# Mutating an antibody Fv against ThiS

The target is the archaeal thiamine biosynthesis protein ThiS.

Target sequence: MIVTLPDGEKRLLTLNGCSIKYLLDELGINPLEVLVAKNGRIVPEDDLAEKDDEIKVIRVVHGG

Starting Fv, with heavy (HC) and light (LC) chains each numbered sequentially: VH: EVQLVESGGGLVQPGGSLRLSCAASGFTLSTARMHWVRQAPGKGLEWVASIVPSYGQTYYADSVKGRFTISADTSKNTAYLQMNSLRAEDTAVYYCARYNLQSVPGGLDYWGQGTLVTVSS VL: DIQMTQSPSSLSASVGDRVTITCRASQSVVNPVAWYQQKPGKAPKLLIYSDDNLYSGVPSRFSGSRSGTDFTLTISSLQPEDFATYYCQQSDDGLWTFGQGTKVEIK

A model of the two together, with the target as the first chain:
């Protein structure tokens, strides 16, 4: 699983699968501050990520 | 070197309170998810609570919800378990443990030595 | 709530035996499953993380697997130092649960 953090850092995680909520909690990322794209599509935190998915965590900008 | 040291255990009467501390060294508390896991004498492991110290999200087992409060002080690199309304069934060794997604996805890689809490009349 | 039911609850085996311990989840588990070893009077030690990955320093005779709702810890050739209690653990929805444990005795 490849995860791109809001600062552009990429991490390769040894995960077979997890919920988006699990992933954000374990990265220490507040889900209210971000959107998550799974394979280029925005998904809710209760969606599932799988081993070969590309996950991008995007900081939410207020006032938009 | 990563170390976790629990303290604050002891003998307390039913209905009493205790506060457990988990002092962390060798890593920054805000980079991890912290857990309390207990083990009653002769019994298996029971997960109690966890906290994401970076933004304060907490989770509790049903058996302790409303009575126990997990917290963290990142400036002291210490996690806490406030235990109120203690019952005999809360008698156990209490471990704190670390979870770090960057190094060991899906596993508690470091555990403290445990602190004994005895709830007895 | 996801329950993890371990089997067997205890076993006795000889040095060199292949030992298999199974955890069954009460429903589908998406998040990683881990396995722990605990010896009397000691804190648990991580063996397997993310279903099938060996933790640093753990002997290669240990392995883990997932198949549906079944999770398996295998010791390919049991050694005297493997006398311990073993636990599985799941973490769906931020609520963590351990299996009830499997005690392994060497004969």
């Amino acid at each position: 699983m490849i995860v791109t953090l809001p600062d552009g850092e990429k991490r390769l995680l040894t995960l077979n699968g997890c919920s988006i909520k699990y992933l954000l909690d374990e990265l220490g990322i507040n889900p209210l501050e971000v959107l998550v794209a799974k394979n280029g599509r925005i998904v809710p935190e209760d969606d599932l990520a799988e081993k070969d998915d590309e996950i991008k965590v995007i900081r939410v900008v207020h006032g938009g | 070197e990563v170390q976790l040291v629990e303290s604050g255990g002891g003998l307390v009467q039913p209905g009493g309170s205790l506060r457990l501390s988990c002092a962390a060294s060798g890593f920054t508390l805000s980079t991890a998810r912290m857990h309390w896991v207990r083990q009653a004498p002769g019994k298996g492991l029971e997960w109690v609570a966890s906290i994401v110290p970076s933004y304060g999200q907490t989770y509790y087992a049903d058996s302790v919800k409303g009575r126990f409060t997990i917290s963290a002080d990142t400036s002291k690199n210490t996690a806490y378990l406030q235990m109120n309304s203690l019952r005999a069934e809360d008698t156990a060794v209490y471990y704190c443990a670390r979870y770090n997604l960057q190094s060991v996805p899906g596993g508690l890689d470091y555990w403290g030595q445990g602190t004994l809490v005895t709830v007895s009349s | 709530d996801i329950q993890m039911t371990q089997s067997p609850s205890s076993l006795s085996a000889s040095v060199g035996d292949r030992v298999t311990i199974t955890c069954r989840a009460s429903q589908s588990v998406v998040n990683p499953v881990a396995w722990y070893q605990q010896k009397p009077g000691k804190a648990p030690k991580l063996l397997i993380y993310s279903d099938d990955n060996l933790y640093s320093g753990v002997p290669s005779r240990f392995s883990g697997s997932r198949s549906g709702t079944d999770f398996t810890l295998t010791i390919s050739s049991l050694q005297p130092e493997d006398f311990a209690t073993y636990y599985c653990q799941q973490s769906d929805d931020g609520l963590w649960t351990f299996g009830q444990g499997t005690k392994v005795e060497i004969k």

All structures and binding changes are computed rather than measured, reflecting how a structure prediction model rates each variant's interface.

## Around target Y22 and D25

The first variant mutates Y to N at HC position 99 and P to A at LC position 32. HC Y99 hydrogen-bonds to target Y22 and lies against Y22 and E26, while LC P32 also rests on Y22.

It scores far below the starting design, and the model cannot place it reliably. Shrinking two neighbors of the same ring may remove too much support.

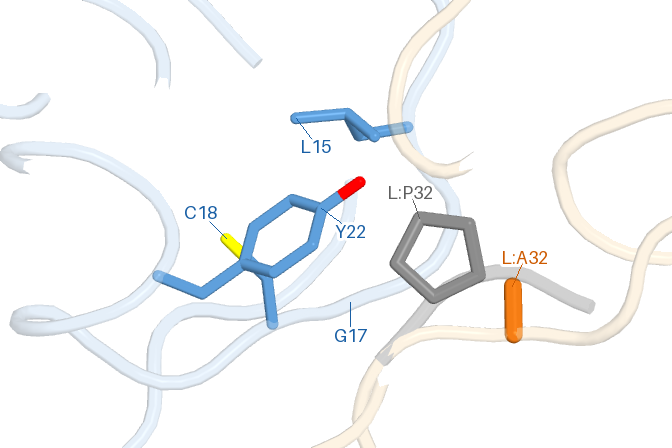
P (gray) to A (orange) at LC position 32, overlaid on the earlier pose, with target L15, C18 and Y22 in blue. Dashes in these pictures mark polar contacts in a single prediction; the text goes by what most predictions agree on, which may be fewer bonds.

The next variant pairs S to A at HC position 54 with P to E at LC position 32. The serine hydrogen-bonds to the target G28 backbone, and the proline meets target Y22.

Predicted affinity decreases sharply, with no dependable binding geometry. Alanine lacks the hydroxyl and glutamate puts charge at a nonpolar contact, so either could be responsible.

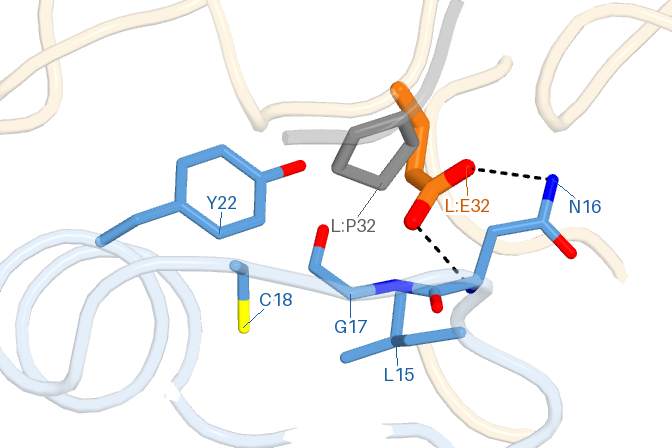
P to E at LC position 32, with target L15, N16 and Y22.

Y to I at HC position 59 comes with S to N at LC position 91. HC Y59 leans on target D25 and hydrogen-bonds to it, while LC S91 only grazes target Y22.

The predicted effect is negative. LC N91 gains contact with target Y22, but HC I59 disengages, and HC S54 and Y55 lose contacts along target G28 to N30. The tyrosine may help anchor CDR-H2.

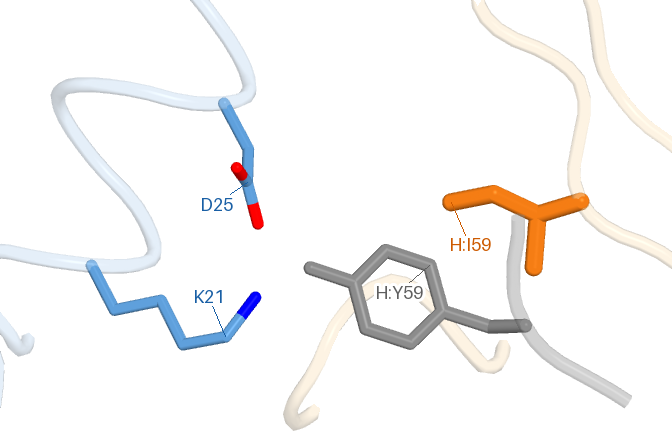
Y to I at HC position 59, with target K21 and D25.

Another variant combines Y to K at HC position 59, the partner of target D25, with L to V at HC position 101. In CDR-H3, L101 nestles against target L13, E26 and L27.

This design is less likely to bind, by the model. HC K59 forms no lasting contact despite the nearby acid, and HC V101 keeps target E26 and L27 but loses L13. Charge alone seems a poor substitute for the tyrosine, and valine may be too short.

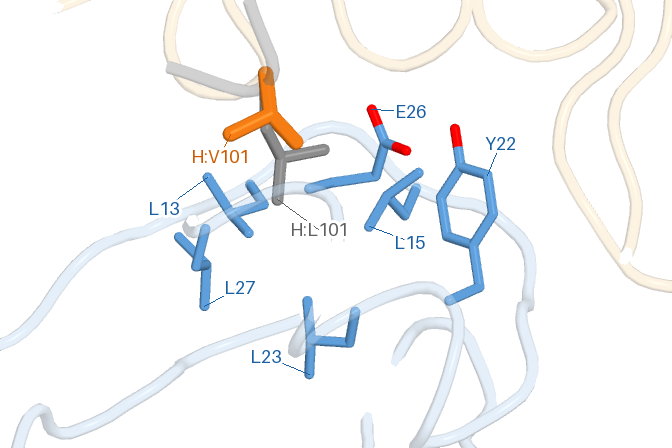
L to V at HC position 101, with target L13, E26 and L27.

## CDR-L2, CDR-H3 and their neighbors

D to H at LC position 51 is tried with S to L at LC position 91. LC D51 hydrogen-bonds to target N16, and LC S91 sits at the fringe of target Y22.

The pair is predicted to be severely damaging. The model finds no convincing complex, so contacts cannot explain the result, though both mutations add bulk that may not fit.

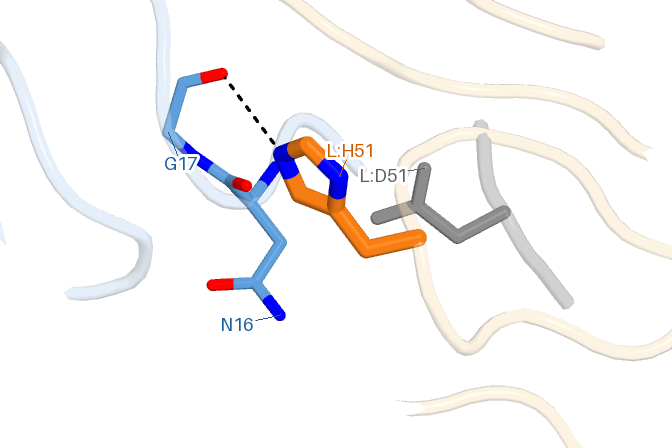
D to H at LC position 51, with target N16 and G17.

Within CDR-H3, L to K at HC position 101 accompanies P to Y at HC position 105. The leucine touches target L13, E26 and L27, and the proline rests on target L15.

The variant probably scores below the running best, still the starting design. HC K101 retains only target L27, and HC Y105 finds no stable partner. The loop appears to lose some of its fit to the target's leucines.

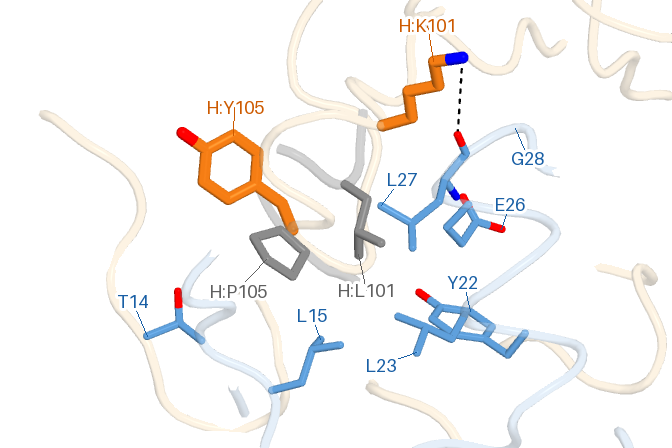
L to K at HC position 101 and P to Y at HC position 105, with target L15, E26 and L27.

Y to L at HC position 99 is tested alone, replacing the ring that contacts target Y22 and E26 and hydrogen-bonds to Y22.

Predicted affinity increases, and this variant becomes the running best. HC L99 touches only target E26, and LC V30 loses target C18, so the contacts do not explain the gain. Perhaps a smaller hydrophobic side chain fits more easily, making the hydrogen bond dispensable.

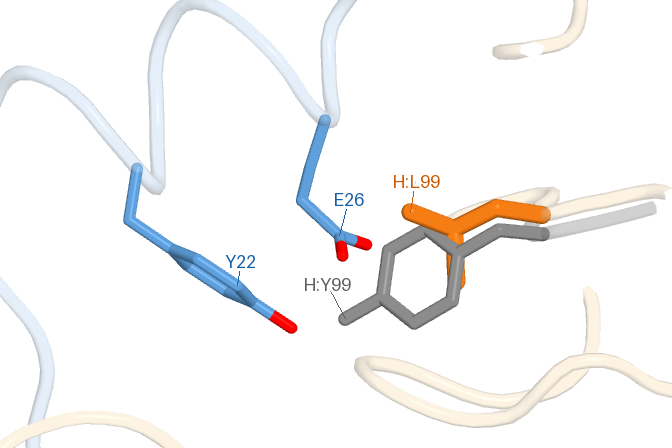
Y to L at HC position 99, with target Y22 and E26.

With HC L99 carried forward, G to A at HC position 106 joins S to R at LC position 50. The glycine backbone hydrogen-bonds to target Y22. The serine bonds to the target T14 backbone and, through its own backbone, to N16.

The result falls far below the running best in score. HC A106 disengages, while LC R50 keeps target T14 and meets L15 but loses N16. HC S54 and Y55 also lose hydrogen bonds, suggesting that the added bulk shifts the Fv.

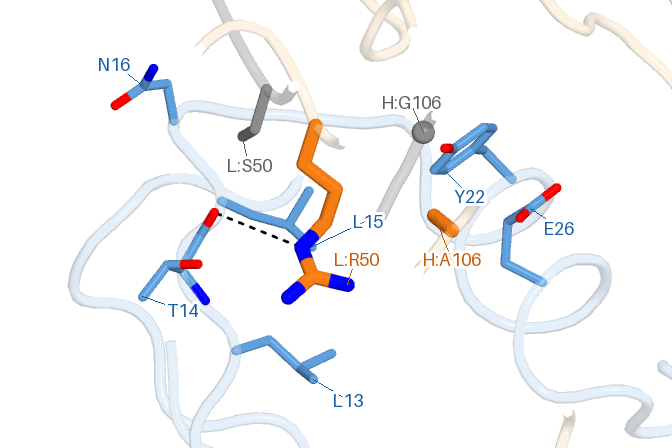
S to R at LC position 50 and G to A at HC position 106, with target T14, L15, N16 and Y22.

Next come Y to K at HC position 55 and L to N at HC position 101. HC Y55 hydrogen-bonds to target D25 and covers G28 through P31, while HC L101 contacts target L13, E26 and L27.

By the model, binding becomes much less likely, and no trustworthy pose emerges. Replacing two broad packing side chains with polar ones plausibly sacrifices too much buried surface.

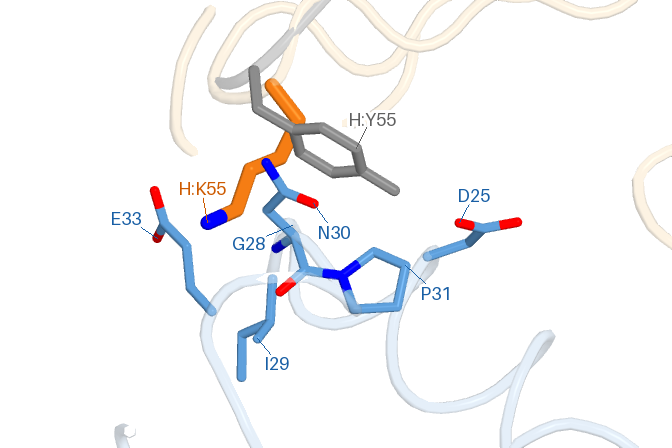
Y to K at HC position 55, overlaid on the earlier pose, with target D25 and G28 through P31.

L to N at HC position 99 is combined with D to L at LC position 51. HC L99 lies against target E26, and LC D51 hydrogen-bonds to target N16.

The predicted effect is strongly negative. HC N99 hardly reaches target E26, and LC L51 touches target N16 without the hydrogen bond. Each site seems to receive an unsuitable polarity, although their shares of the loss cannot be separated.

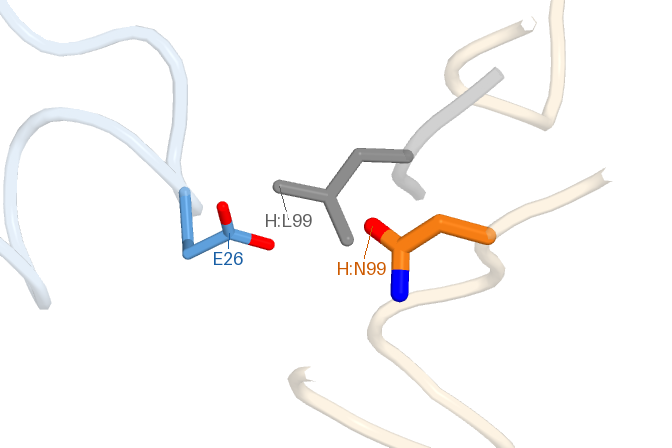
L to N at HC position 99, with target E26.

## The target helix and the strand at R11

This variant mutates R to K at HC position 33 and Q to L at HC position 102. In the running best, HC R33 forms a salt bridge with target D25, and HC Q102 lies along target R11.

The pair is predicted to be advantageous, and both mutations are kept. HC K33 bridges target D25 and E26. HC L102 contacts target L5, R11 and L27, and its backbone hydrogen-bonds to R11. Added charge pairing and hydrophobic burial may together outweigh the hydrogen bonds lost at HC Y55 and G106.

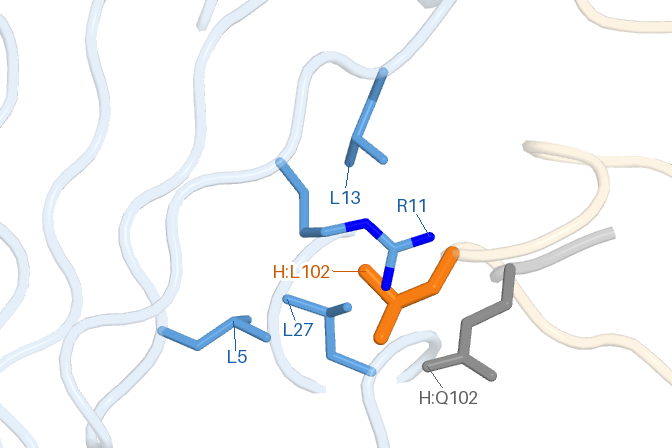
Q to L at HC position 102, with target L5, R11, L13 and L27.

N to V at LC position 31 is paired with D to Q at LC position 93. LC N31 hydrogen-bonds to the target S19 backbone and touches Y22, while LC D93 makes a salt bridge with target K21.

Predicted affinity decreases greatly. LC V31 only brushes target G17 and Y22, and LC Q93 holds no contact. Losing two polar anchors at once is the likely cause.

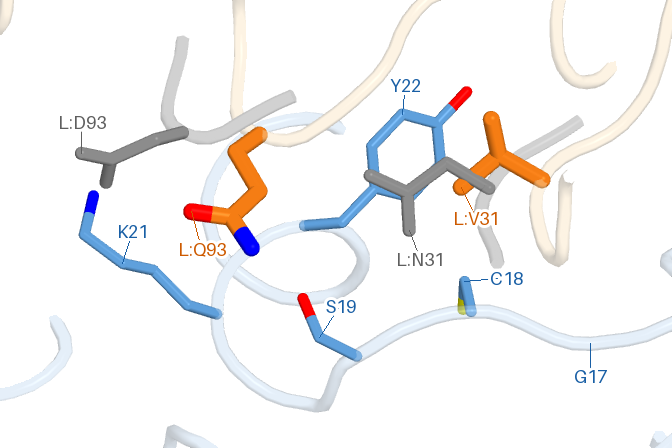
N to V at LC position 31 and D to Q at LC position 93, with target S19, K21 and Y22.

## Around target L15 and E26

A single mutation, P to D at HC position 105, replaces a ring that now rests on target T14 and L15.

It scores far below the running best. HC D105 has no persistent contact, HC L101 loses target L13, and HC K33 loses its bridge to target E26. A carboxylate probably suits this leucine surface poorly, and removing proline may also loosen CDR-H3.

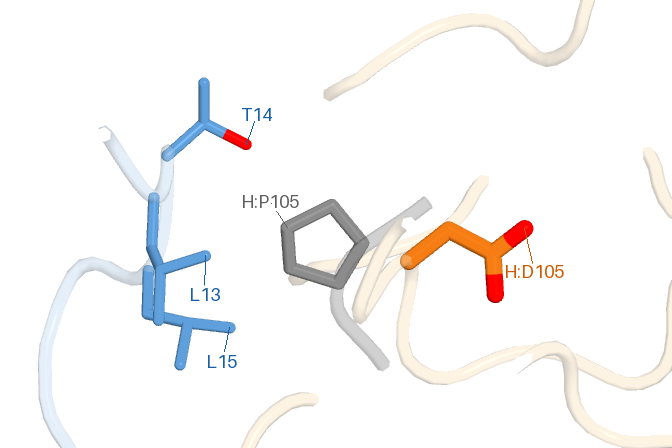
P to D at HC position 105, with target L13, T14 and L15.

P to V at LC position 32 is also made alone. In the running best, this proline touches both target L15 and Y22.

The model predicts the mutation to be highly damaging. LC V32 keeps target L15 but loses Y22, and HC L102 loses its bond to target R11. Since the variants with alanine and glutamate here also score poorly, proline's shape or rigidity seems to matter beyond hydrophobicity.

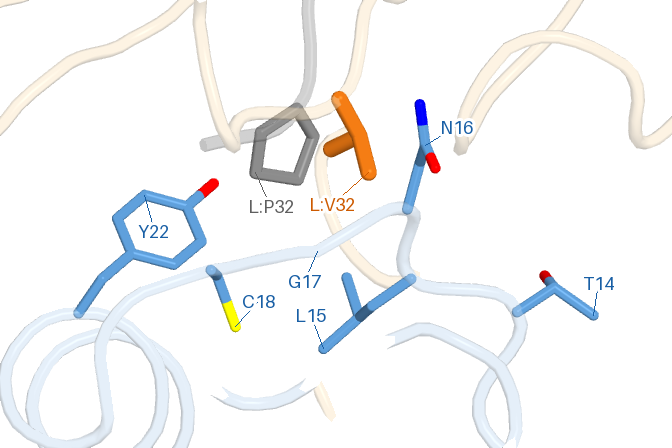
P to V at LC position 32, with target L15 and Y22.

N to D at HC position 100 comes with W to T at LC position 96. HC N100 has no consistent target contact, and LC W96 just skims target E26.

The variant scores above the running best and replaces it. Neither new residue engages the target steadily. Elsewhere, LC N31 gains target C18 and HC L102 loses target L5. These contacts do not explain the improvement, which may come from loop positioning.

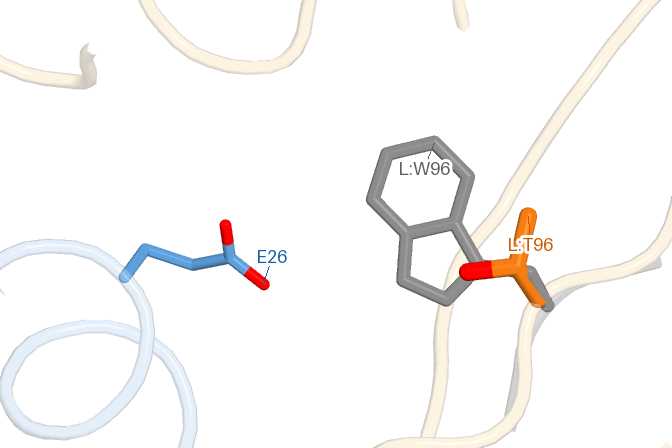
W to T at LC position 96, with target E26.

## The whole interface

The overall best design carries HC K33, L99, D100 and L102 together with LC T96. It scores far above the start, and its interface is modelled with confidence.

Final sequence: VH: EVQLVESGGGLVQPGGSLRLSCAASGFTLSTAKMHWVRQAPGKGLEWVASIVPSYGQTYYADSVKGRFTISADTSKNTAYLQMNSLRAEDTAVYYCARLDLLSVPGGLDYWGQGTLVTVSS VL: DIQMTQSPSSLSASVGDRVTITCRASQSVVNPVAWYQQKPGKAPKLLIYSDDNLYSGVPSRFSGSRSGTDFTLTISSLQPEDFATYYCQQSDDGLTTFGQGTKVEIK

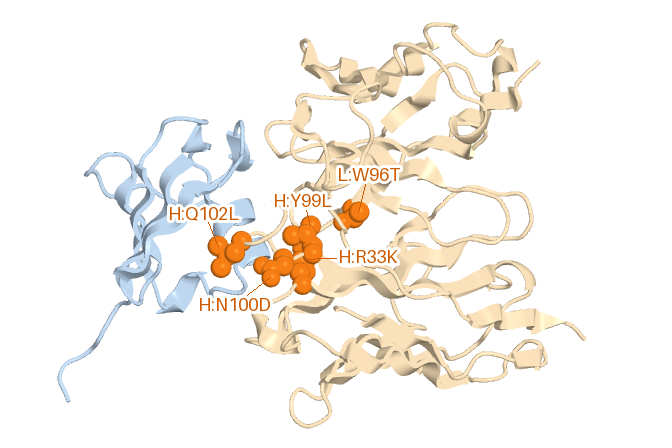
The final complex, with the target pale blue, the binder pale orange and side chains that differ from the start as orange spheres.

Along the target helix, the predictions favor matched polar partners: HC K33 for target D25 and E26, HC Y59 for D25, and LC D93 for target K21. They also favor keeping small hydrogen-bonding residues at LC N31, S50 and D51, facing target S19, T14 and N16, and at HC S54, facing target G28.

Elsewhere they favor close packing: leucines at HC positions 101 and 102 around target L27, leucine over tyrosine at HC position 99, and the HC Y55 ring across target G28 to P31. Prolines at HC position 105 and LC position 32 flank target L15.

HC L99 and the two prolines have the firmest support, because single mutations isolate them, while the other preferences rest on pairs. The predictions argue against replacing those prolines, putting polar side chains against the target's leucines, stripping the polar anchors, or adding bulk at LC positions 50 and 51 and HC position 106.